Researcher: The site on this target poses a mixed chemical problem. Greasy strand residues lie beside backbone that can hydrogen-bond, with charged side chains close by and a helix at one edge. A binder has to bury nonpolar surface without stranding charges or polar groups. The target is the chemotaxis protein CheW from Methanomicrobiales; CheW proteins couple chemoreceptors to the kinase CheA. The binder is a 92-residue helical minibinder.
Target sequence: MDGYIEIVDFELGGEHYALDIHLVREIVEMKPITEIPRTPPYIKGIMNLRGEITTILSLNELLSVPEKMDGDRKIIVLVPETSQGSNVGMIVDDVHSVMHVPESDIDLSREGYGDEVTDYLRGIIKIRREGGGEEDELTSLILWLDMKRLLENFFADAART
Starting binder sequence: QDKSDDLAELLRLFVLFIIQVNLGPFGKEPPKQVEEAKKSFDELAKNDEVDEPAKKIFKDLKEAFKKKDYKELLKKINKNADPILEFLKENQ

Folding the sequences together gives this model.
Amino acid sequence: MDGYIEIVDFELGGEHYALDIHLVREIVEMKPITEIPRTPPYIKGIMNLRGEITTILSLNELLSVPEKMDGDRKIIVLVPETSQGSNVGMIVDDVHSVMHVPESDIDLSREGYGDEVTDYLRGIIKIRREGGGEEDELTSLILWLDMKRLLENFFADAART
Amino acid sequence: QDKSDDLAELLRLFVLFIIQVNLGPFGKEPPKQVEEAKKSFDELAKNDEVDEPAKKIFKDLKEAFKKKDYKELLKKINKNADPILEFLKENQ
Repeated sequence: MDGYIEIVDFELGGEHYALDIHLVREIVEMKPITEIPRTPPYIKGIMNLRGEITTILSLNELLSVPEKMDGDRKIIVLVPETSQGSNVGMIVDDVHSVMHVPESDIDLSREGYGDEVTDYLRGIIKIRREGGGEEDELTSLILWLDMKRLLENFFADAART
Repeated sequence: QDKSDDLAELLRLFVLFIIQVNLGPFGKEPPKQVEEAKKSFDELAKNDEVDEPAKKIFKDLKEAFKKKDYKELLKKINKNADPILEFLKENQ
């Protein structure tokens, strides 16, 4: 009860993910993207977003998760770490809602999860149905992403070339 | 090597530079991509195949970069966002 986090619930490949709301500047509809030749697949290109160049990445490509082509894809625009940074946007398959999650509902242990994605998780958010039934029933899991770790890992590799 | 391939490579390094500025740590040493982008600015400013409006933009970016004022560099990139995008589209 004392502690909670605020997250944006979004979808990649049919799975639910979470990103801390303080990292999100805005969520925008898909717009034309200017492609840059000879870039890795996760760099989709750039766009002018209200006078600011915004680099567009595919979060599906970064996590090696298949895209869902039948979704209402959105761009999650991140808050730059400092005023020295430019905007970065992430294409996702869908965006659902902002949630307030009690810290007691978050499993910070990543043991027992051997998947490649687990290296970039801050934790697992457990959602239970409060349908007035006697037993709370675990209905879904939300994978809480460590966005900084993910991006640092990819751009550290680019520095090697 | 085809001259259009050289220009595409310079534009690729420019995009990676923009990404690096946004995600870069506040370390003492600039990343390699920043140094490569500096060379790209010099090469584009001297390239006879680059349009004069594009040359002026890259010269302005070079001046901000020389001062190591990355905040000012980003402001100049944003101020010239549409011409930069136009340049990229025309040289794909």

Modeller: One caution first: structures and binding changes here are all computed, and no experiment has confirmed them. The starting design is the first incumbent. Its helices 1 and 4 supply most of the contacts.

Researcher: The first round is E29I, in the loop after binder helix 1. What does swapping an acid for a greasy side chain do?

Modeller: The mutation is predicted to be strongly beneficial, and it becomes the incumbent. The contacts don't explain why, since neither E29 nor I29 holds onto the target. The binder does settle differently: its L16 now rests against target T39, and its N22 gains hydrogen bonds to target T55 and, through its own backbone, to S86.

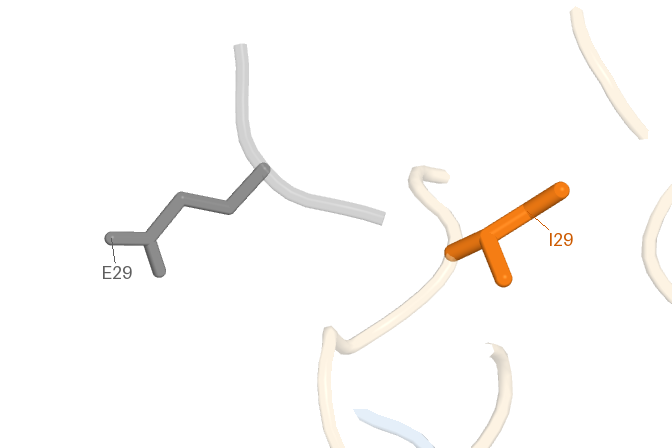
E29I, with the old side chain in gray and the new one in orange; no target residue, which would be blue, is close enough to be drawn. Only one of the repeated predictions is pictured each time, with dashes for its possible hydrogen bonds; some don't hold up in repeat predictions, and the text doesn't count them.

Researcher: Next is A81S on binder helix 4, which adds a small hydroxyl. Does it help?

Modeller: No, A81S is predicted to be deleterious, so the incumbent stands. A81 sits against target N48 and I53. S81 keeps I53 and hydrogen-bonds to N48, but binder P25 and P30 lose their contacts with target S86 and A158. A polar group beside I53 probably suits this spot less well than a plain methyl.

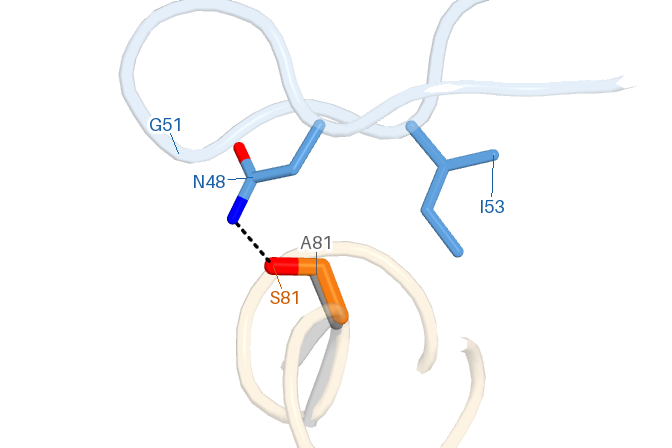
A81S beside target residues N48, G51 and I53.

Researcher: And E9W, on binder helix 1, where a large aromatic ring replaces an acid?

Modeller: Strongly deleterious, by prediction, and the incumbent is kept. E9 forms a salt bridge with target R38, whereas W9 only grazes that residue. The likely reason is charge: tryptophan cannot pair with the arginine as glutamate does. Binder L16, P25 and F26 also lose contacts with target T39, S86 and L151.

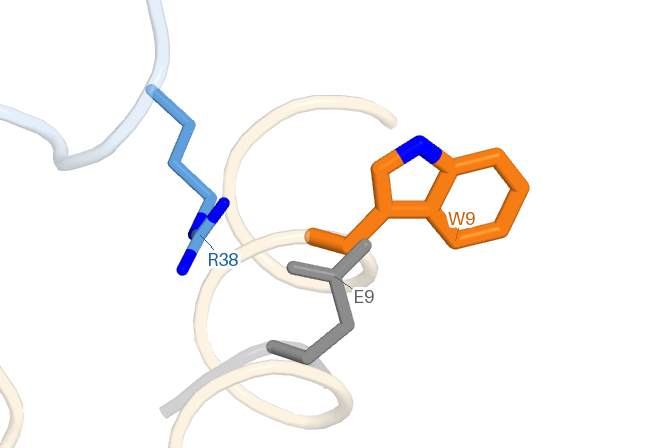
E9W beside target residue R38.

Researcher: This round pairs L16I on helix 1 with P30V in the following loop. Both swap one nonpolar side chain for another. Is that harmless?

Modeller: The pair is predicted to be strongly deleterious, so the incumbent holds. I16 gives up target T39 for a marginal approach to A158, and V30 loses the A158 contact that P30 had. Binder D5 gains a salt bridge with target R38, yet N22 loses its hydrogen bonds to T55 and S86. Those losses may outweigh the gain, but the round cannot say which mutation is at fault.

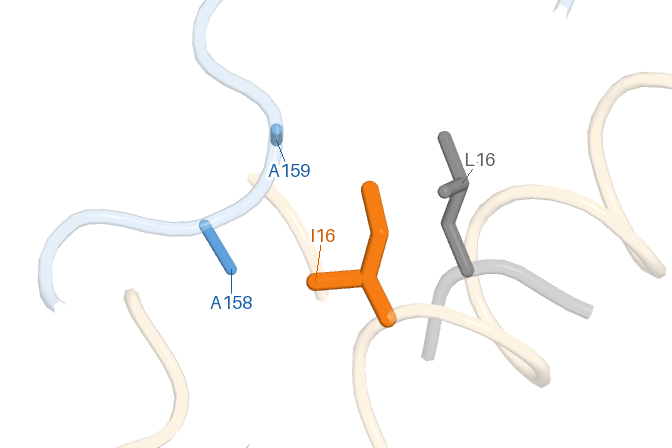
L16I beside target residues A158 and A159.

Researcher: What about K71A on helix 4, which trims a long charged side chain to a methyl?

Modeller: It is predicted to be neutral, and the incumbent stays. Both K71 and A71 rest against target Q84, so the lysine's charge seems to matter little here. The one recorded loss is between binder P25 and target S86.

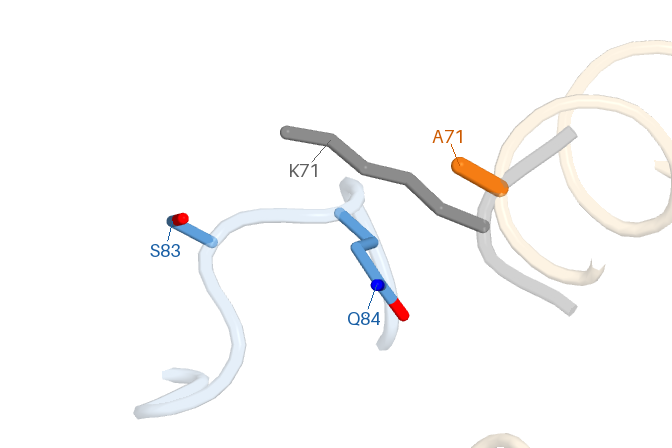
K71A beside target residues S83 and Q84.

Researcher: Now Q20L on helix 1 together with L85M on helix 4. One removes polarity; the other exchanges two greasy side chains.

Modeller: Together they are predicted to be beneficial, and the pair joins E29I in a new incumbent. Q20 merely skirts target F155 and A158, while L20 sits firmly against F155. M85 keeps I46, M47 and I53 but gives up T34 and N48. Leucine's nonpolar surface plausibly suits F155 better than glutamine's amide, though neither mutation is tested alone.

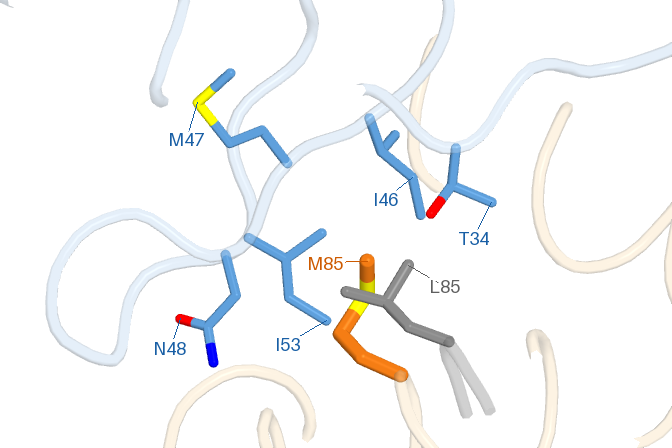
L85M beside target residues T34, I46, M47, N48 and I53.

Researcher: D82N, on helix 4, is nearly the same size but uncharged. Does the charge count?

Modeller: Apparently so: D82N is predicted to be strongly deleterious, and the incumbent is unchanged. The contacts look alike, since D82 and N82 both hydrogen-bond to target N48. What differs is the negative charge, so its loss is the natural suspect, but the contacts alone don't settle it.

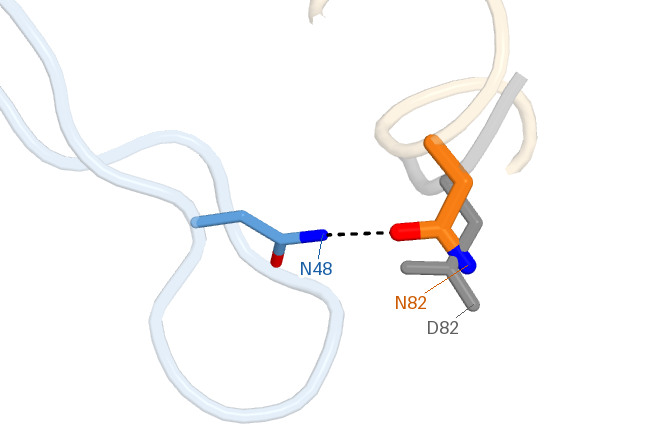
D82N beside target residue N48.

Researcher: The next round joins F26Y, near the end of helix 1, with E36R on helix 2. What do a ring hydroxyl and a reversed charge bring?

Modeller: The pair is predicted to be beneficial and is carried forward. F26 has no lasting contact in the incumbent, whereas Y26 lies against target K148, L151 and E152. R36 comes only marginally near T161. A ring with a polar tip may suit that mix of charged and greasy residues, but the two mutations are not separated.

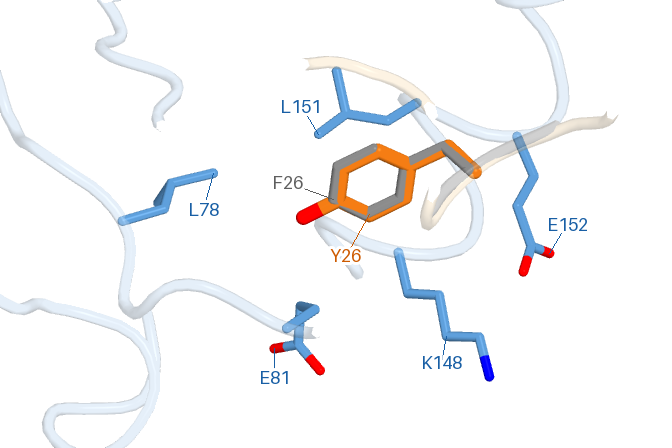
F26Y beside target residues L78, E81, K148, L151 and E152.

Researcher: R12Y, on helix 1, replaces a positive charge with an aromatic ring. How does it fare?

Modeller: It is predicted to be strongly deleterious, so the incumbent remains. R12 sits against target P37 and R38, despite the matching charge on R38. Y12 keeps R38, adds T39 and hydrogen-bonds to T161. However, binder L16 loses T161 and I19 loses I46, so the bulky ring may gain its contacts at its neighbours' expense.

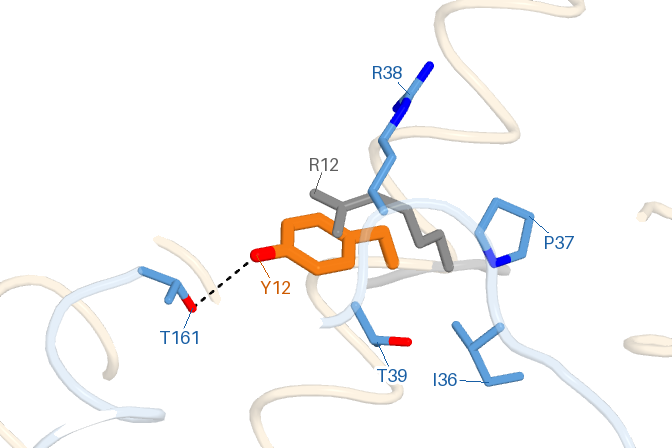
R12Y beside target residues I36, P37, R38, T39 and T161.

Researcher: Then I18A on helix 1 with N78D on helix 4: one shrinks a greasy side chain, the other adds a charge.

Modeller: Strongly deleterious is the prediction, and the incumbent stays. I18 only brushes target I53 and T55, but N78 rests against E52 and hydrogen-bonds to the backbone of I53. The variant's placement is too uncertain to read new contacts. An acid at 78 would probably be repelled by E52, though I18A may contribute.

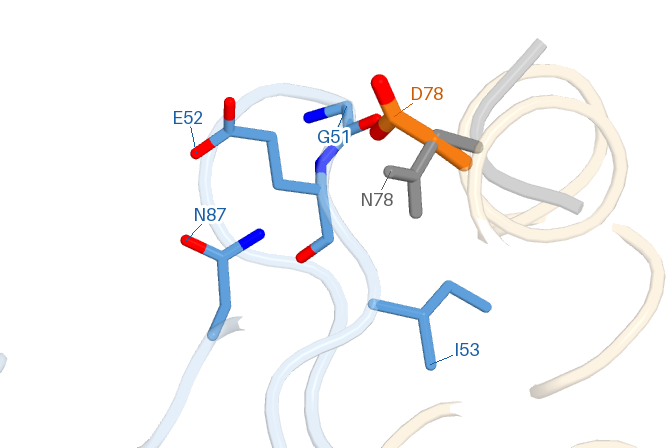
N78D, laid onto the earlier design's pose, beside target residues G51, E52, I53 and N87.

Researcher: Could R12Y behave differently alongside K71A?

Modeller: The combination is predicted to be strongly deleterious too, and the incumbent holds. Y12 makes the same contacts with target R38, T39 and T161, and binder L16 and I19 again lose T161 and I46. A71 keeps Q84 but drops S83. The crowding explanation still fits, and trimming the lysine brings no visible rescue.

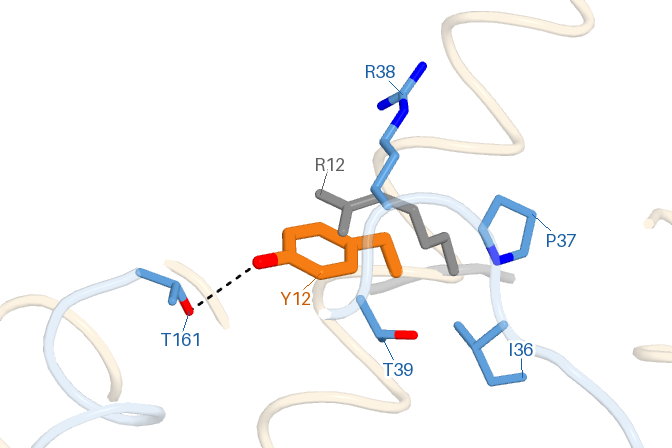
R12Y, from the round with K71A, beside target residues I36, P37, R38, T39 and T161.

Researcher: L74N and I77Q come together on helix 4, both turning greasy side chains polar.

Modeller: They are predicted to be strongly deleterious, leaving the incumbent in place. L74 rests against target Q84 and I77 against I53; N74 and Q77 make only weak approaches there. Putting amides where nonpolar surface was buried is the likely cost, shared between the two in unknown proportion.

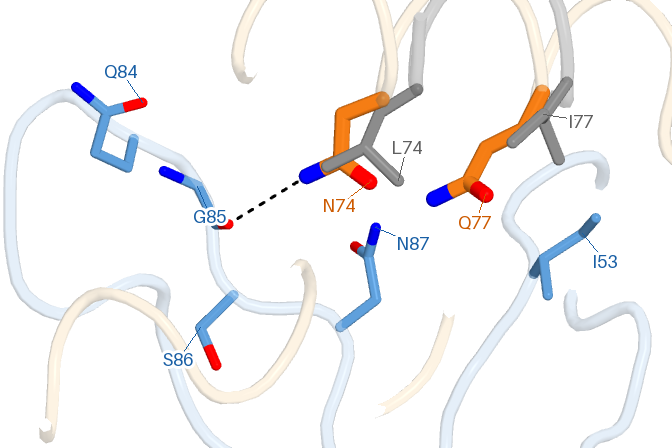
L74N and I77Q beside target residues I53, Q84, G85, S86 and N87.

Researcher: What if R12Y is joined by D82E, which lengthens the acid but keeps its charge?

Modeller: That pair is predicted to be deleterious, and the incumbent stands. Y12 repeats its earlier contacts, with the same losses at binder L16 and I19. E82 no longer holds the hydrogen bond to target N48 and only comes near it. The longer side chain may fit less well, but R12Y is already unfavorable in the predictions, so D82E cannot be judged.

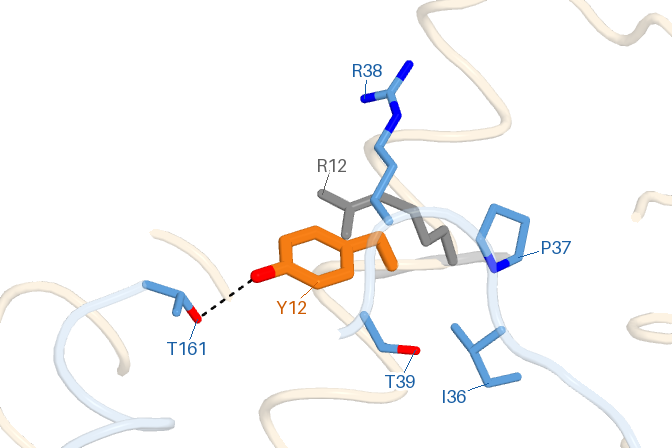
R12Y, from the round with D82E, beside target residues I36, P37, R38, T39 and T161.

Researcher: L16V on helix 1 now comes with Q92N at the binder's C-terminal end. Both shorten a side chain without changing its character.

Modeller: The pair is predicted to be neutral, so the incumbent is retained. V16 still rests against target T161, as L16 does, which probably explains the tolerance. Residue 92 is peripheral either way, moving from the edge of T34 to that of E35.

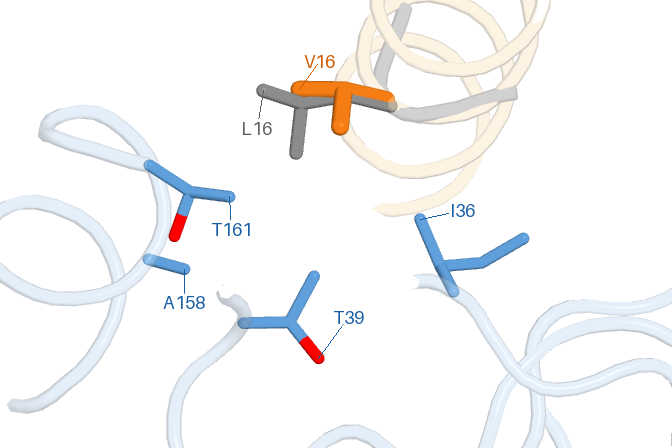
L16V beside target residues I36, T39, A158 and T161.

Researcher: I18W and N78F put two aromatic rings on helices 1 and 4. Can the site take them?

Modeller: Not according to the model: the pair is predicted to be strongly deleterious, and the incumbent stays. Again the placement is too uncertain to read new contacts. F78 cannot make the side-chain hydrogen bond that N78 gives the I53 backbone, a plausible part of the loss, but I18W is not ruled out.

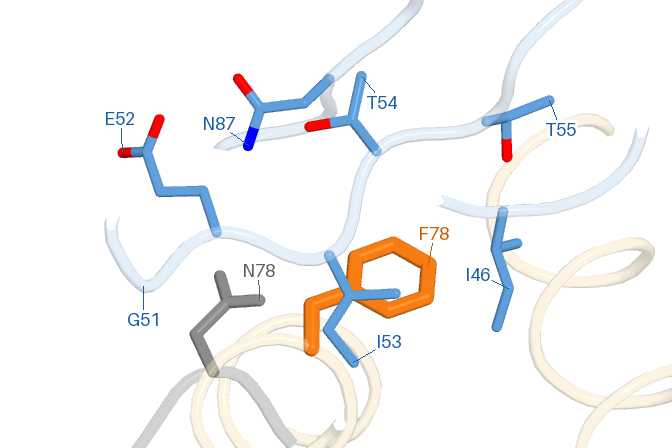
N78F, laid onto the earlier design's pose, beside target residues I46, G51, E52, I53, T54, T55 and N87.

Researcher: A54L sits on binder helix 3. Does extra greasy bulk matter there?

Modeller: It is predicted to be neutral, and the incumbent is kept. Neither A54 nor L54 has a lasting contact with the target, which fits the absence of any clear effect.

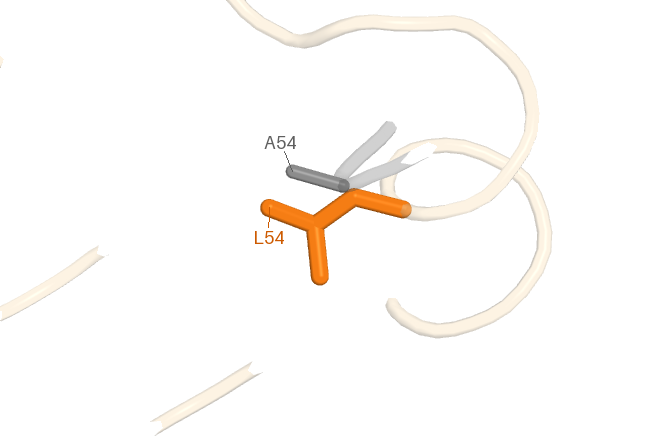
A54L; no target residue is close enough to be drawn.

Researcher: And E9M on helix 1 with A81K on helix 4, one losing a charge and the other gaining one?

Modeller: The pair is predicted to be strongly deleterious, and the incumbent is not replaced. E9 pairs with target R38, and A81 sits against G51 and I53. The new contacts cannot be read with confidence, but methionine has no charge to offer R38, a likely part of the cost. The share due to A81K is unknown.

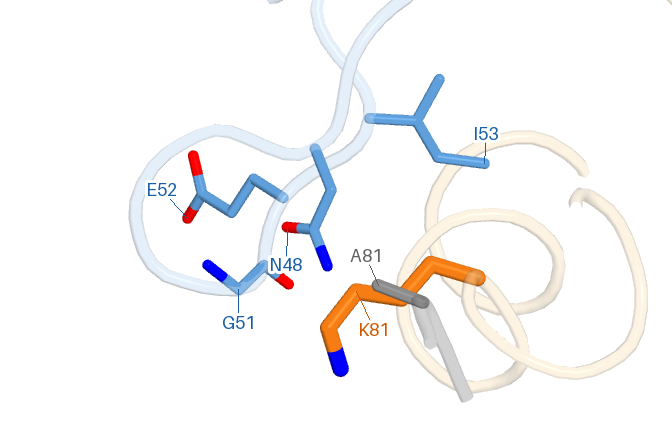
A81K beside target residues N48, G51, E52 and I53.

Researcher: Which design stands at the end?

Modeller: The overall best carries E29I, Q20L, L85M, F26Y and E36R. Against the start, the set is predicted to be strongly beneficial, with a confidently modelled interface.
Final binder sequence: QDKSDDLAELLRLFVLFIILVNLGPYGKIPPKQVERAKKSFDELAKNDEVDEPAKKIFKDLKEAFKKKDYKELLKKINKNADPIMEFLKENQ

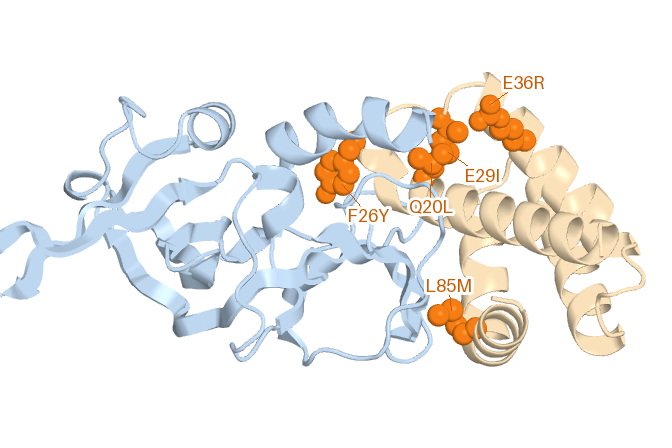
The whole final complex, with the target pale blue, the binder pale orange and the side chains that differ from the start shown as orange spheres.

Researcher: So what does this target want from a binder?

Modeller: The predictions favor two helices with distinct jobs. On helix 1, keep an acid at 9 to pair with target R38, and keep R12, since tyrosine there does poorly in every setting tried. Position 16 wants a nonpolar side chain; valine looks tolerable, while isoleucine was tried only with P30V. Leucine at 20 and tyrosine at 26 suit the target's helix around K148 to A159, though each arrived with a partner.

On helix 4, the predictions favor small, nonpolar alanine at 81, aspartate at 82 facing N48, and greasy side chains at 74, 77 and 85 near Q84, I46, M47 and I53. Asparagine at 78 looks worth keeping for its bond to the I53 backbone, although its replacements always came with changes at I18. Positions 71 and 54 appear free to vary.

Avoid removing the acids at 9 and 82, placing polar groups against I53, or crowding position 12 with a ring. E29I is a reminder that a residue can matter in the predictions without touching the target, for reasons the contacts leave open.